Mutations in a minibinder against a Rhodospirillales anti-sigma factor antagonist

A phenylalanine on a loop stands out in the otherwise largely helical binding site of the target, an anti-sigma factor antagonist from Rhodospirillales.

Target sequence: MDFTVSDVHDLTEIRLSGRMTFTDHNAFRSVIAAMDRPAGHRVVFDLSDLEFVDSTGLGVFFIAHDTARRKDLRLAMQGVRDQVHRVFRAANLHGIIAVSA

Starting 70-residue minibinder: GPKLTAELEDDLVTFTDSAGKRKVKPRSSYPDYLRYAIELAVARRATLEFLGEDDDGNIYFNILFPDEDQ

Structure prediction before any mutation:
């Protein structure tokens, strides 16, 4: 799994790509650390290049939700597709995180 | 990977493989990202795919949801 961070004004975009699996668990802390922004800041995860997520990767999105709540950030996910979309639906992530195409 | 099931009873997580072999570990000993996945798997009575085990005995797995291509 690879990720990039882009900042424009009060918006931070975190783009994830490839396969988000247990072998990448050390990188997950860095993904969450990229959410370290002031209250009111918007954080968007762009998942359009994310091809696969396992149960470990799924946990990162729950942690992202908890982090956004604790830091008072405006969290959203976009580009959820294929296997990742099916996992998001099955885990009911749409019920706790704003998700768009 | 091999198929597993997960159970949660009295704050103990039990993983059971297809041969009946069991691994028991407290829920509180798992990292947060695994605890979310374990609780979901138990709630859904999901079949799991074994992915690996680390030196601390944490079981990594994929949840096989009924609507996924298998």
């Amino acid at each position: 799994m690879d990720f990039t961070v882009s900042d424009v004004h009060d918006l931070t975009e975190i783009r994830l790509s490839g396969r988000m699996t247990f072998t990448d668990h050390n990188a997950f802390r860095s993904v969450i650390a990229a959410m370290d922004r002031p209250a009111g800041h918007r954080v968007v995860f762009d998942l359009s290049d994310l091809e696969f997520v396992d149960s470990t990767g799924l946990g990162v999105f729950f942690i992202a939700h908890d982090t956004a709540r604790r830091k008072d950030l405006r969290l959203a996910m976009q580009g959820v597709r294929d296997q990742v979309h099916r996992v998001f639906r099955a885990a009911n992530l749409h019920g706790i995180i704003a998700v768009s195409a | 990977g091999p198929k597993l099931t997960a159970e949660l009873e009295d704050d103990l997580v039990t993983f059971t493989d297809s041969a009946g072999k069991r691994k028991v570990k407290p829920r509180s000993s798992y990292p947060d990202y695994l605890r979310y996945a374990i609780e979901l798997a138990v709630a859904r009575r999901a079949t799991l795919e074994f992915l690996g085990e680390d030196d601390d005995g944490n079981i990594y797995f994929n949840i096989l949801f009924p609507d996924e291509d298998q």

That phenylalanine is the target's F22. Each round mutates the template, meaning the best design so far, and is compared with it. All structures and binding outcomes here are computed, and none is measured.

1. Should L34->M and F61->L be adopted, the target is predicted to be held more weakly. The binder's L34, in helix 1, only grazes target T56, while F61, in strand 5, rests on target S55. Losing the aromatic ring may loosen that contact, but the variant cannot be placed reliably and the two effects cannot be separated. The starting design remains the template.

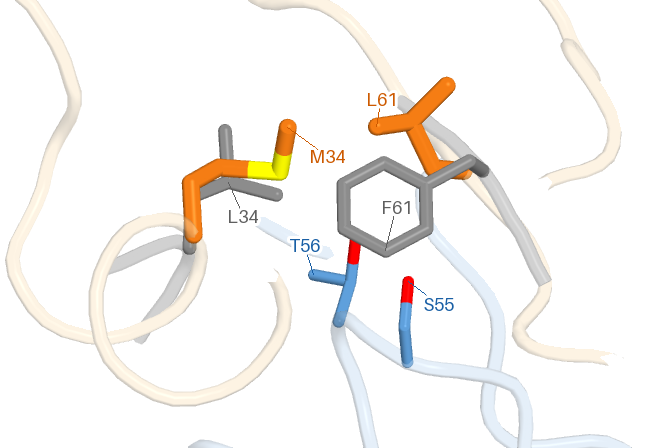
L34->M and F61->L on the template's pose, with old side chains gray, new ones orange, and target S55 and T56 blue. These views use one predicted model apiece and draw its polar contacts as dashes; the description keeps to bonds found in a majority of the models.

2. With L40->E and L51->R, modelled engagement of the target wanes. In the template, L40 of helix 1 meets target A91, and L51 of strand 4 lies against target F22 and D54. Arginine could in principle pair with D54, but putting charges at two largely nonpolar contacts probably costs more than it returns. Both leucines stay.

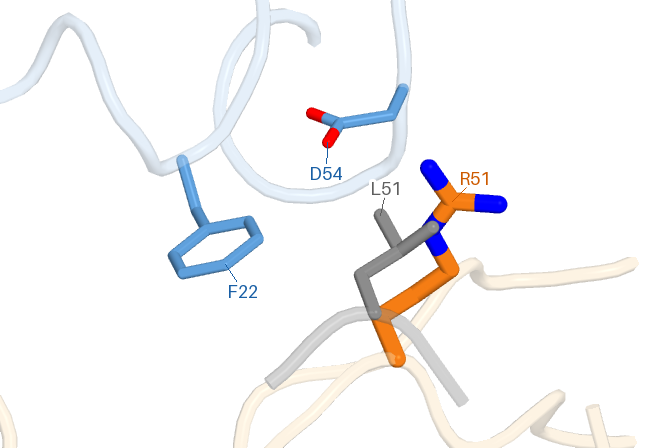
L51->R beside target F22 and D54.

3. E68->Y and D69->E are expected to make the binder less potent than the template. Both original residues sit in a loop near the binder's C terminus and just brush target R86. Such marginal contacts do not explain the loss, and the pair is dropped.

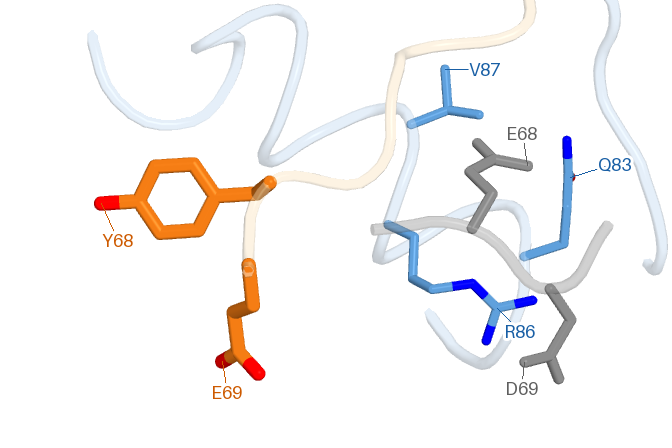
E68->Y and D69->E on the template's pose, near target Q83, R86 and V87.

4. Under Y36->L and E68->D, predicted affinity goes down. The binder's Y36 extends from helix 1 onto target F62 and I63, a hydrophobic patch that leucine may cover less fully. Shortening E68 could also remove its faint contact with target R86. Neither mutation is kept.

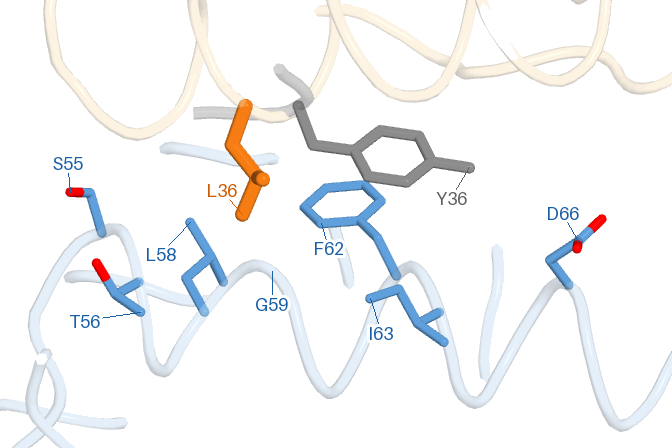
Y36->L facing target G59, F62, I63 and D66.

5. For Y36->M with L40->F, computed affinity is diminished versus the template. Both replacements are hydrophobic, so that property alone seems insufficient. Methionine lacks the flat ring that lies on target F62 and I63, and phenylalanine may be too bulky where leucine meets target A91. The template is unchanged.

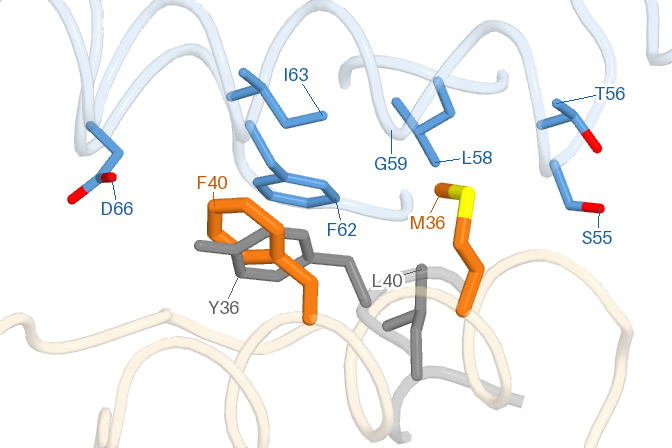
Y36->M and L40->F with target L58, G59, F62 and I63.

6. Should Y33->T and G52->F be adopted, a weaker hold on the target is expected. The binder's Y33, in helix 1, spans target H25, T56 and G59, while G52, in strand 4, scarcely reaches target F22. Threonine is short and a poor helix former, and a ring replacing glycine may crowd F22. Either could account for the loss, and both are discarded.

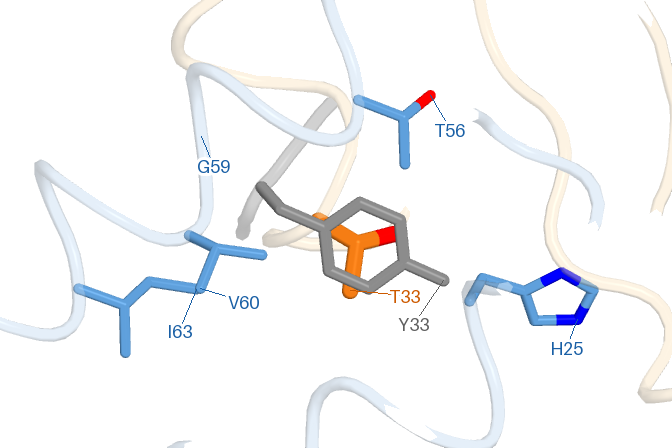
Y33->T on the template's pose, with target H25, T56 and G59.

7. Engagement by the variant carrying F61->L and E68->Q is predicted to wane. The mutations alter the binder's ring contact with target S55 and its glancing contact with target R86. F61->L has now lost with two different partners, which suggests, without isolating it, that phenylalanine is preferred. The template stands.

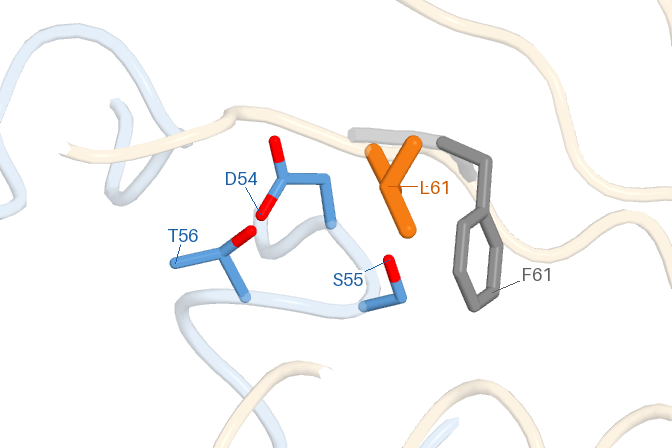
F61->L on the template's pose, next to target D54, S55 and T56.

8. Y33->E and E68->L render the binder more potent in the prediction. E33 keeps the tyrosine's contact with target G59 and trades target H25 and T56 for F28 and V60, presumably packing through its methylene groups, as no salt bridge appears. L68 settles against target R86 and V87, where a nonpolar side chain may suit the valine and the arginine's aliphatic stem. The credit cannot be divided, and both enter the template.

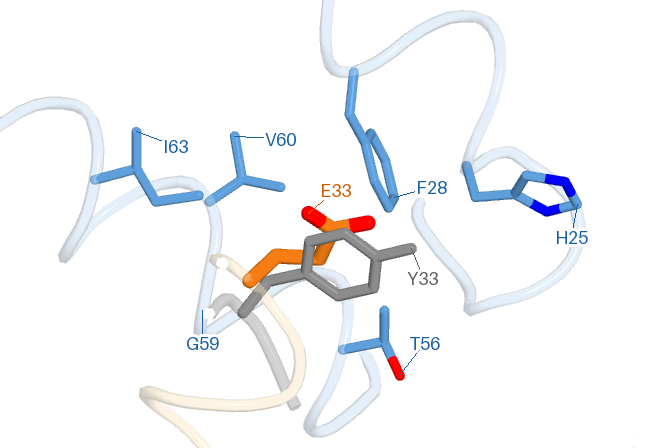
Y33->E among target H25, F28, T56, G59 and V60.

9. Under D32->E and Y36->K, modelled affinity goes down sharply. In the template's helix 1, D32 leans on target I63, and Y36 covers target F62 and I63. The variant has no dependable bound structure, so the cause of so large a drop is unclear. The pair is set aside.

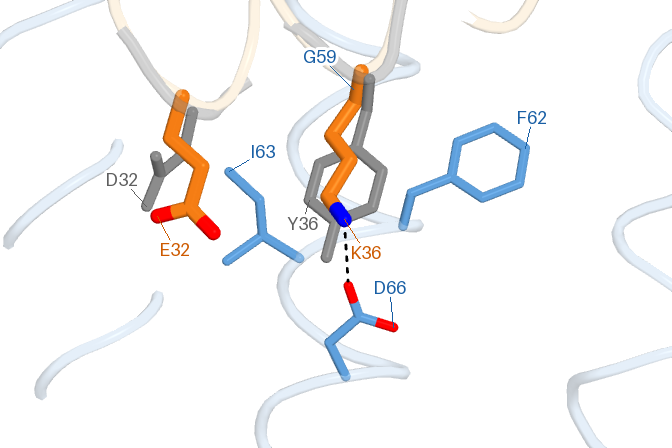
D32->E and Y36->K opposite target G59, F62, I63 and D66.

10. With G52->A, predicted affinity is improved over the template. The binder's glycine makes no lasting contact, whereas alanine sets its methyl group against target F22. This lone mutation owns the gain, probably by filling a small gap beside the ring, and perhaps also by steadying strand 4. A52 is carried forward.

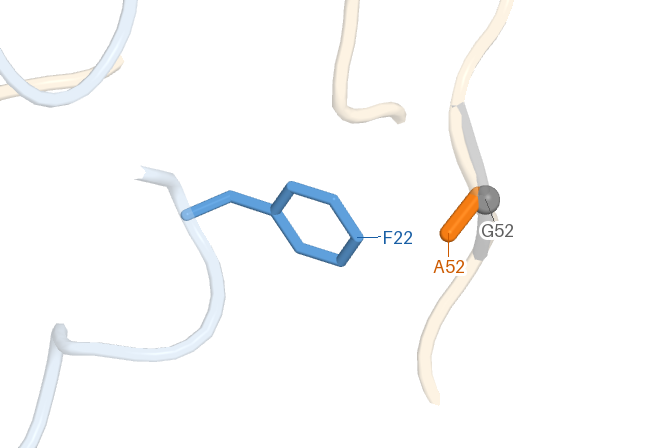
G52->A beside target F22.

11. Should A37->I and A52->G be adopted, the target is expected to be held far more weakly. The reversion removes the methyl group just gained against target F22. The binder's A37, in helix 1, sits directly against target S55, where a branched isoleucine may find no room. The template keeps both alanines.

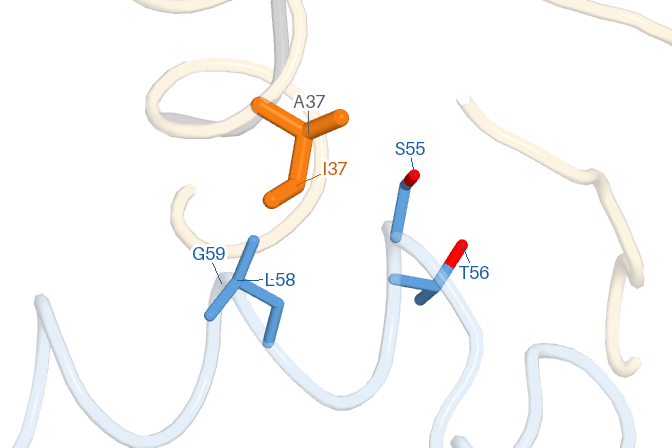
A37->I on the template's pose, with target S55, T56, L58 and G59.

12. With L40->R and F65->Y, computed engagement wanes steeply. In the current template, L40 contacts target F62, and the loop residue F65 lies over target A90 and A91. The mutations bring a charge and a hydroxyl to nonpolar surfaces, where burying either is likely to be costly. Neither is retained.

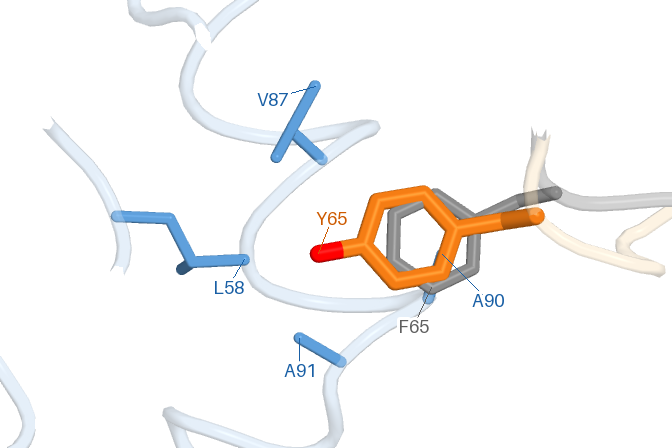
F65->Y on the template's pose, near target L58, V87, A90 and A91.

13. R35->Q and Y36->K are predicted to make the binder more potent than the template. K36 runs along target G59, F62 and I63 and ends in a salt bridge with target D66, preserving nonpolar contact while adding a charge pair. Elsewhere, the binder's R44 gains a hydrogen bond to the backbone of target A91, and its D32 no longer packs against target I63. Position 35, in helix 1, makes no steady contact before or after, though removing its positive charge may help accommodate the adjacent lysine. Since Y36->K was part of a large loss in round 9, its value appears to depend on context. Both mutations join the template.

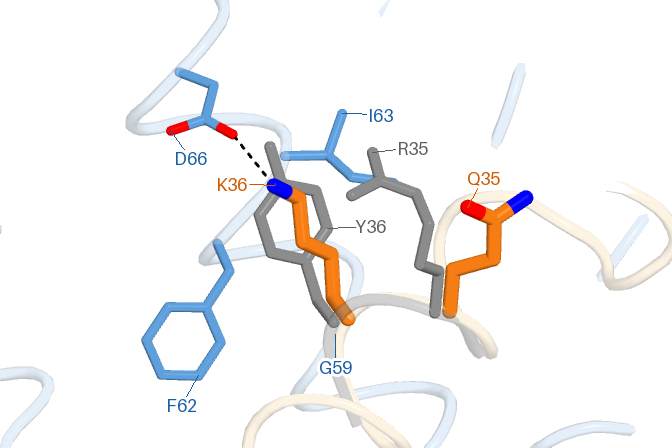
R35->Q and Y36->K with target G59, F62, I63 and D66.

14. Under D32->E, predicted affinity holds about steady. The longer glutamate rests on target I63, which aspartate only skims, but this brings no clear benefit and D32 stays. The variant differs from that of round 9 only by Q35 and A52, suggesting that one or both allow the binder to tolerate E32 with K36.

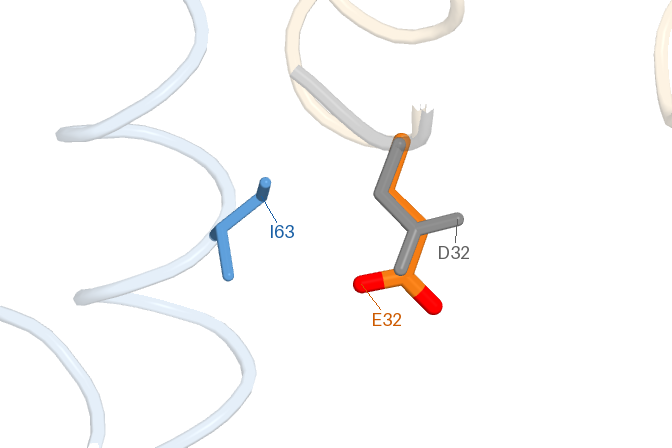
D32->E next to target I63.

15. For E33->W with K36->F, modelled affinity is greatly diminished. The template's E33 fits among target F28, T56, G59 and V60, a space that tryptophan may overfill. Phenylalanine at binder position 36 could suit target F62 and I63 but cannot form the salt bridge to D66. Both mutations are rejected.

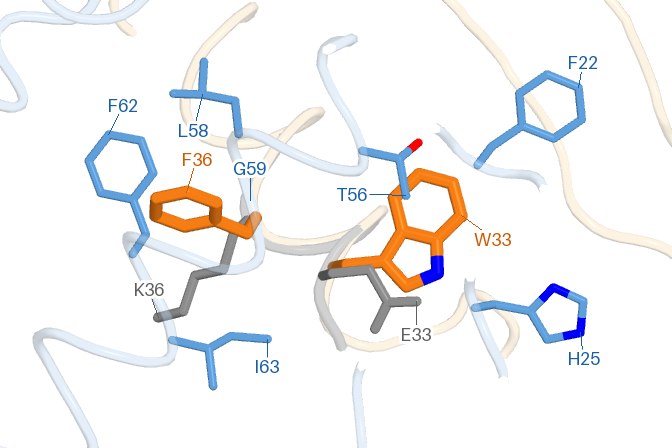
E33->W and K36->F on the template's pose, with target H25, T56, G59, F62 and I63.

16. Should K36->L and R44->Q be adopted, a far weaker hold on the target is predicted. Leucine cannot pair with target D66. The shorter, neutral glutamine may miss the backbone of target A90 and A91, to which R44 donates hydrogen bonds from helix 1. The share of each mutation is unknown, and neither is kept.

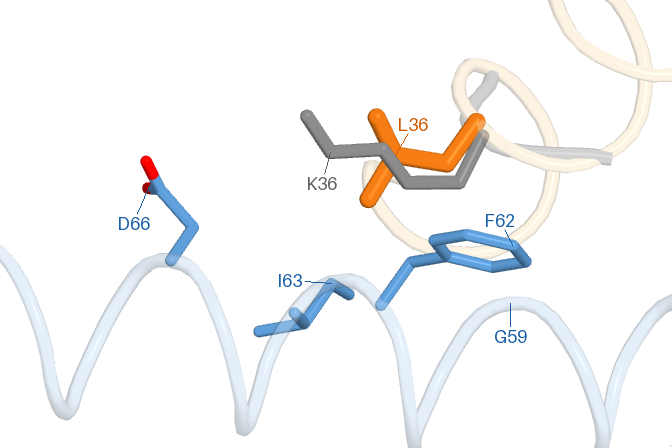
K36->L facing target G59, F62, I63 and D66.

The best design overall is the template from round 13. It carries Y33->E, R35->Q, Y36->K, G52->A and E68->L, has a confidently modelled interface, and is predicted to bind far better than the start.

Final sequence: GPKLTAELEDDLVTFTDSAGKRKVKPRSSYPDELQKAIELAVARRATLEFLAEDDDGNIYFNILFPDLDQ

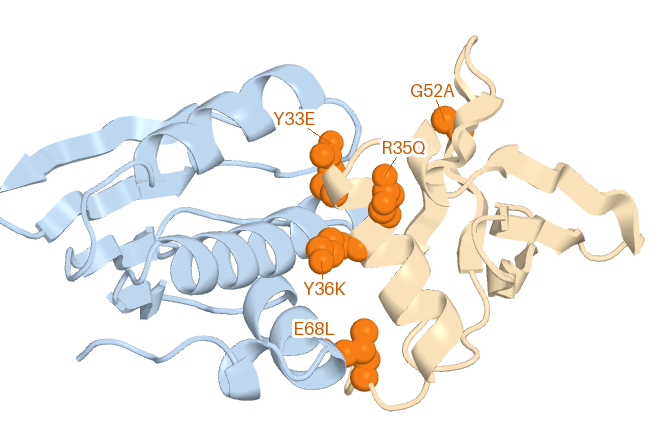
The final complex, with the target pale blue, the binder pale orange, and side chains that differ from the start as orange spheres.

The predictions favor a binder whose helix 1 combines close packing with polar anchors. Glutamate at position 33 fits beside target F28 and V60, and lysine at 36, accompanied by glutamine at 35, crosses target F62 and I63 to reach D66. A small alanine at 37 faces target S55, leucine at 40 meets target F62, and arginine at 44 bonds to the backbone of target A90 and A91.

Outside the helix, they favor nonpolar side chains: L51 and A52 against target F22, F65 over target A90 and A91, and L68 along target R86 and A90. In strand 5, the binder's Y60 also touches F22, and its N62 and I63 form hydrogen bonds with target S55, though these three positions are untested.

Mutations to avoid, on these predictions, include bulky groups at binder positions 37 and 52, tryptophan or threonine at 33, leucine, methionine or phenylalanine at 36, a charge or ring at 40, glutamine at 44, leucine at 61 and tyrosine at 65. Each caution rests on paired mutations and is therefore less certain than the preference for alanine over glycine at 52.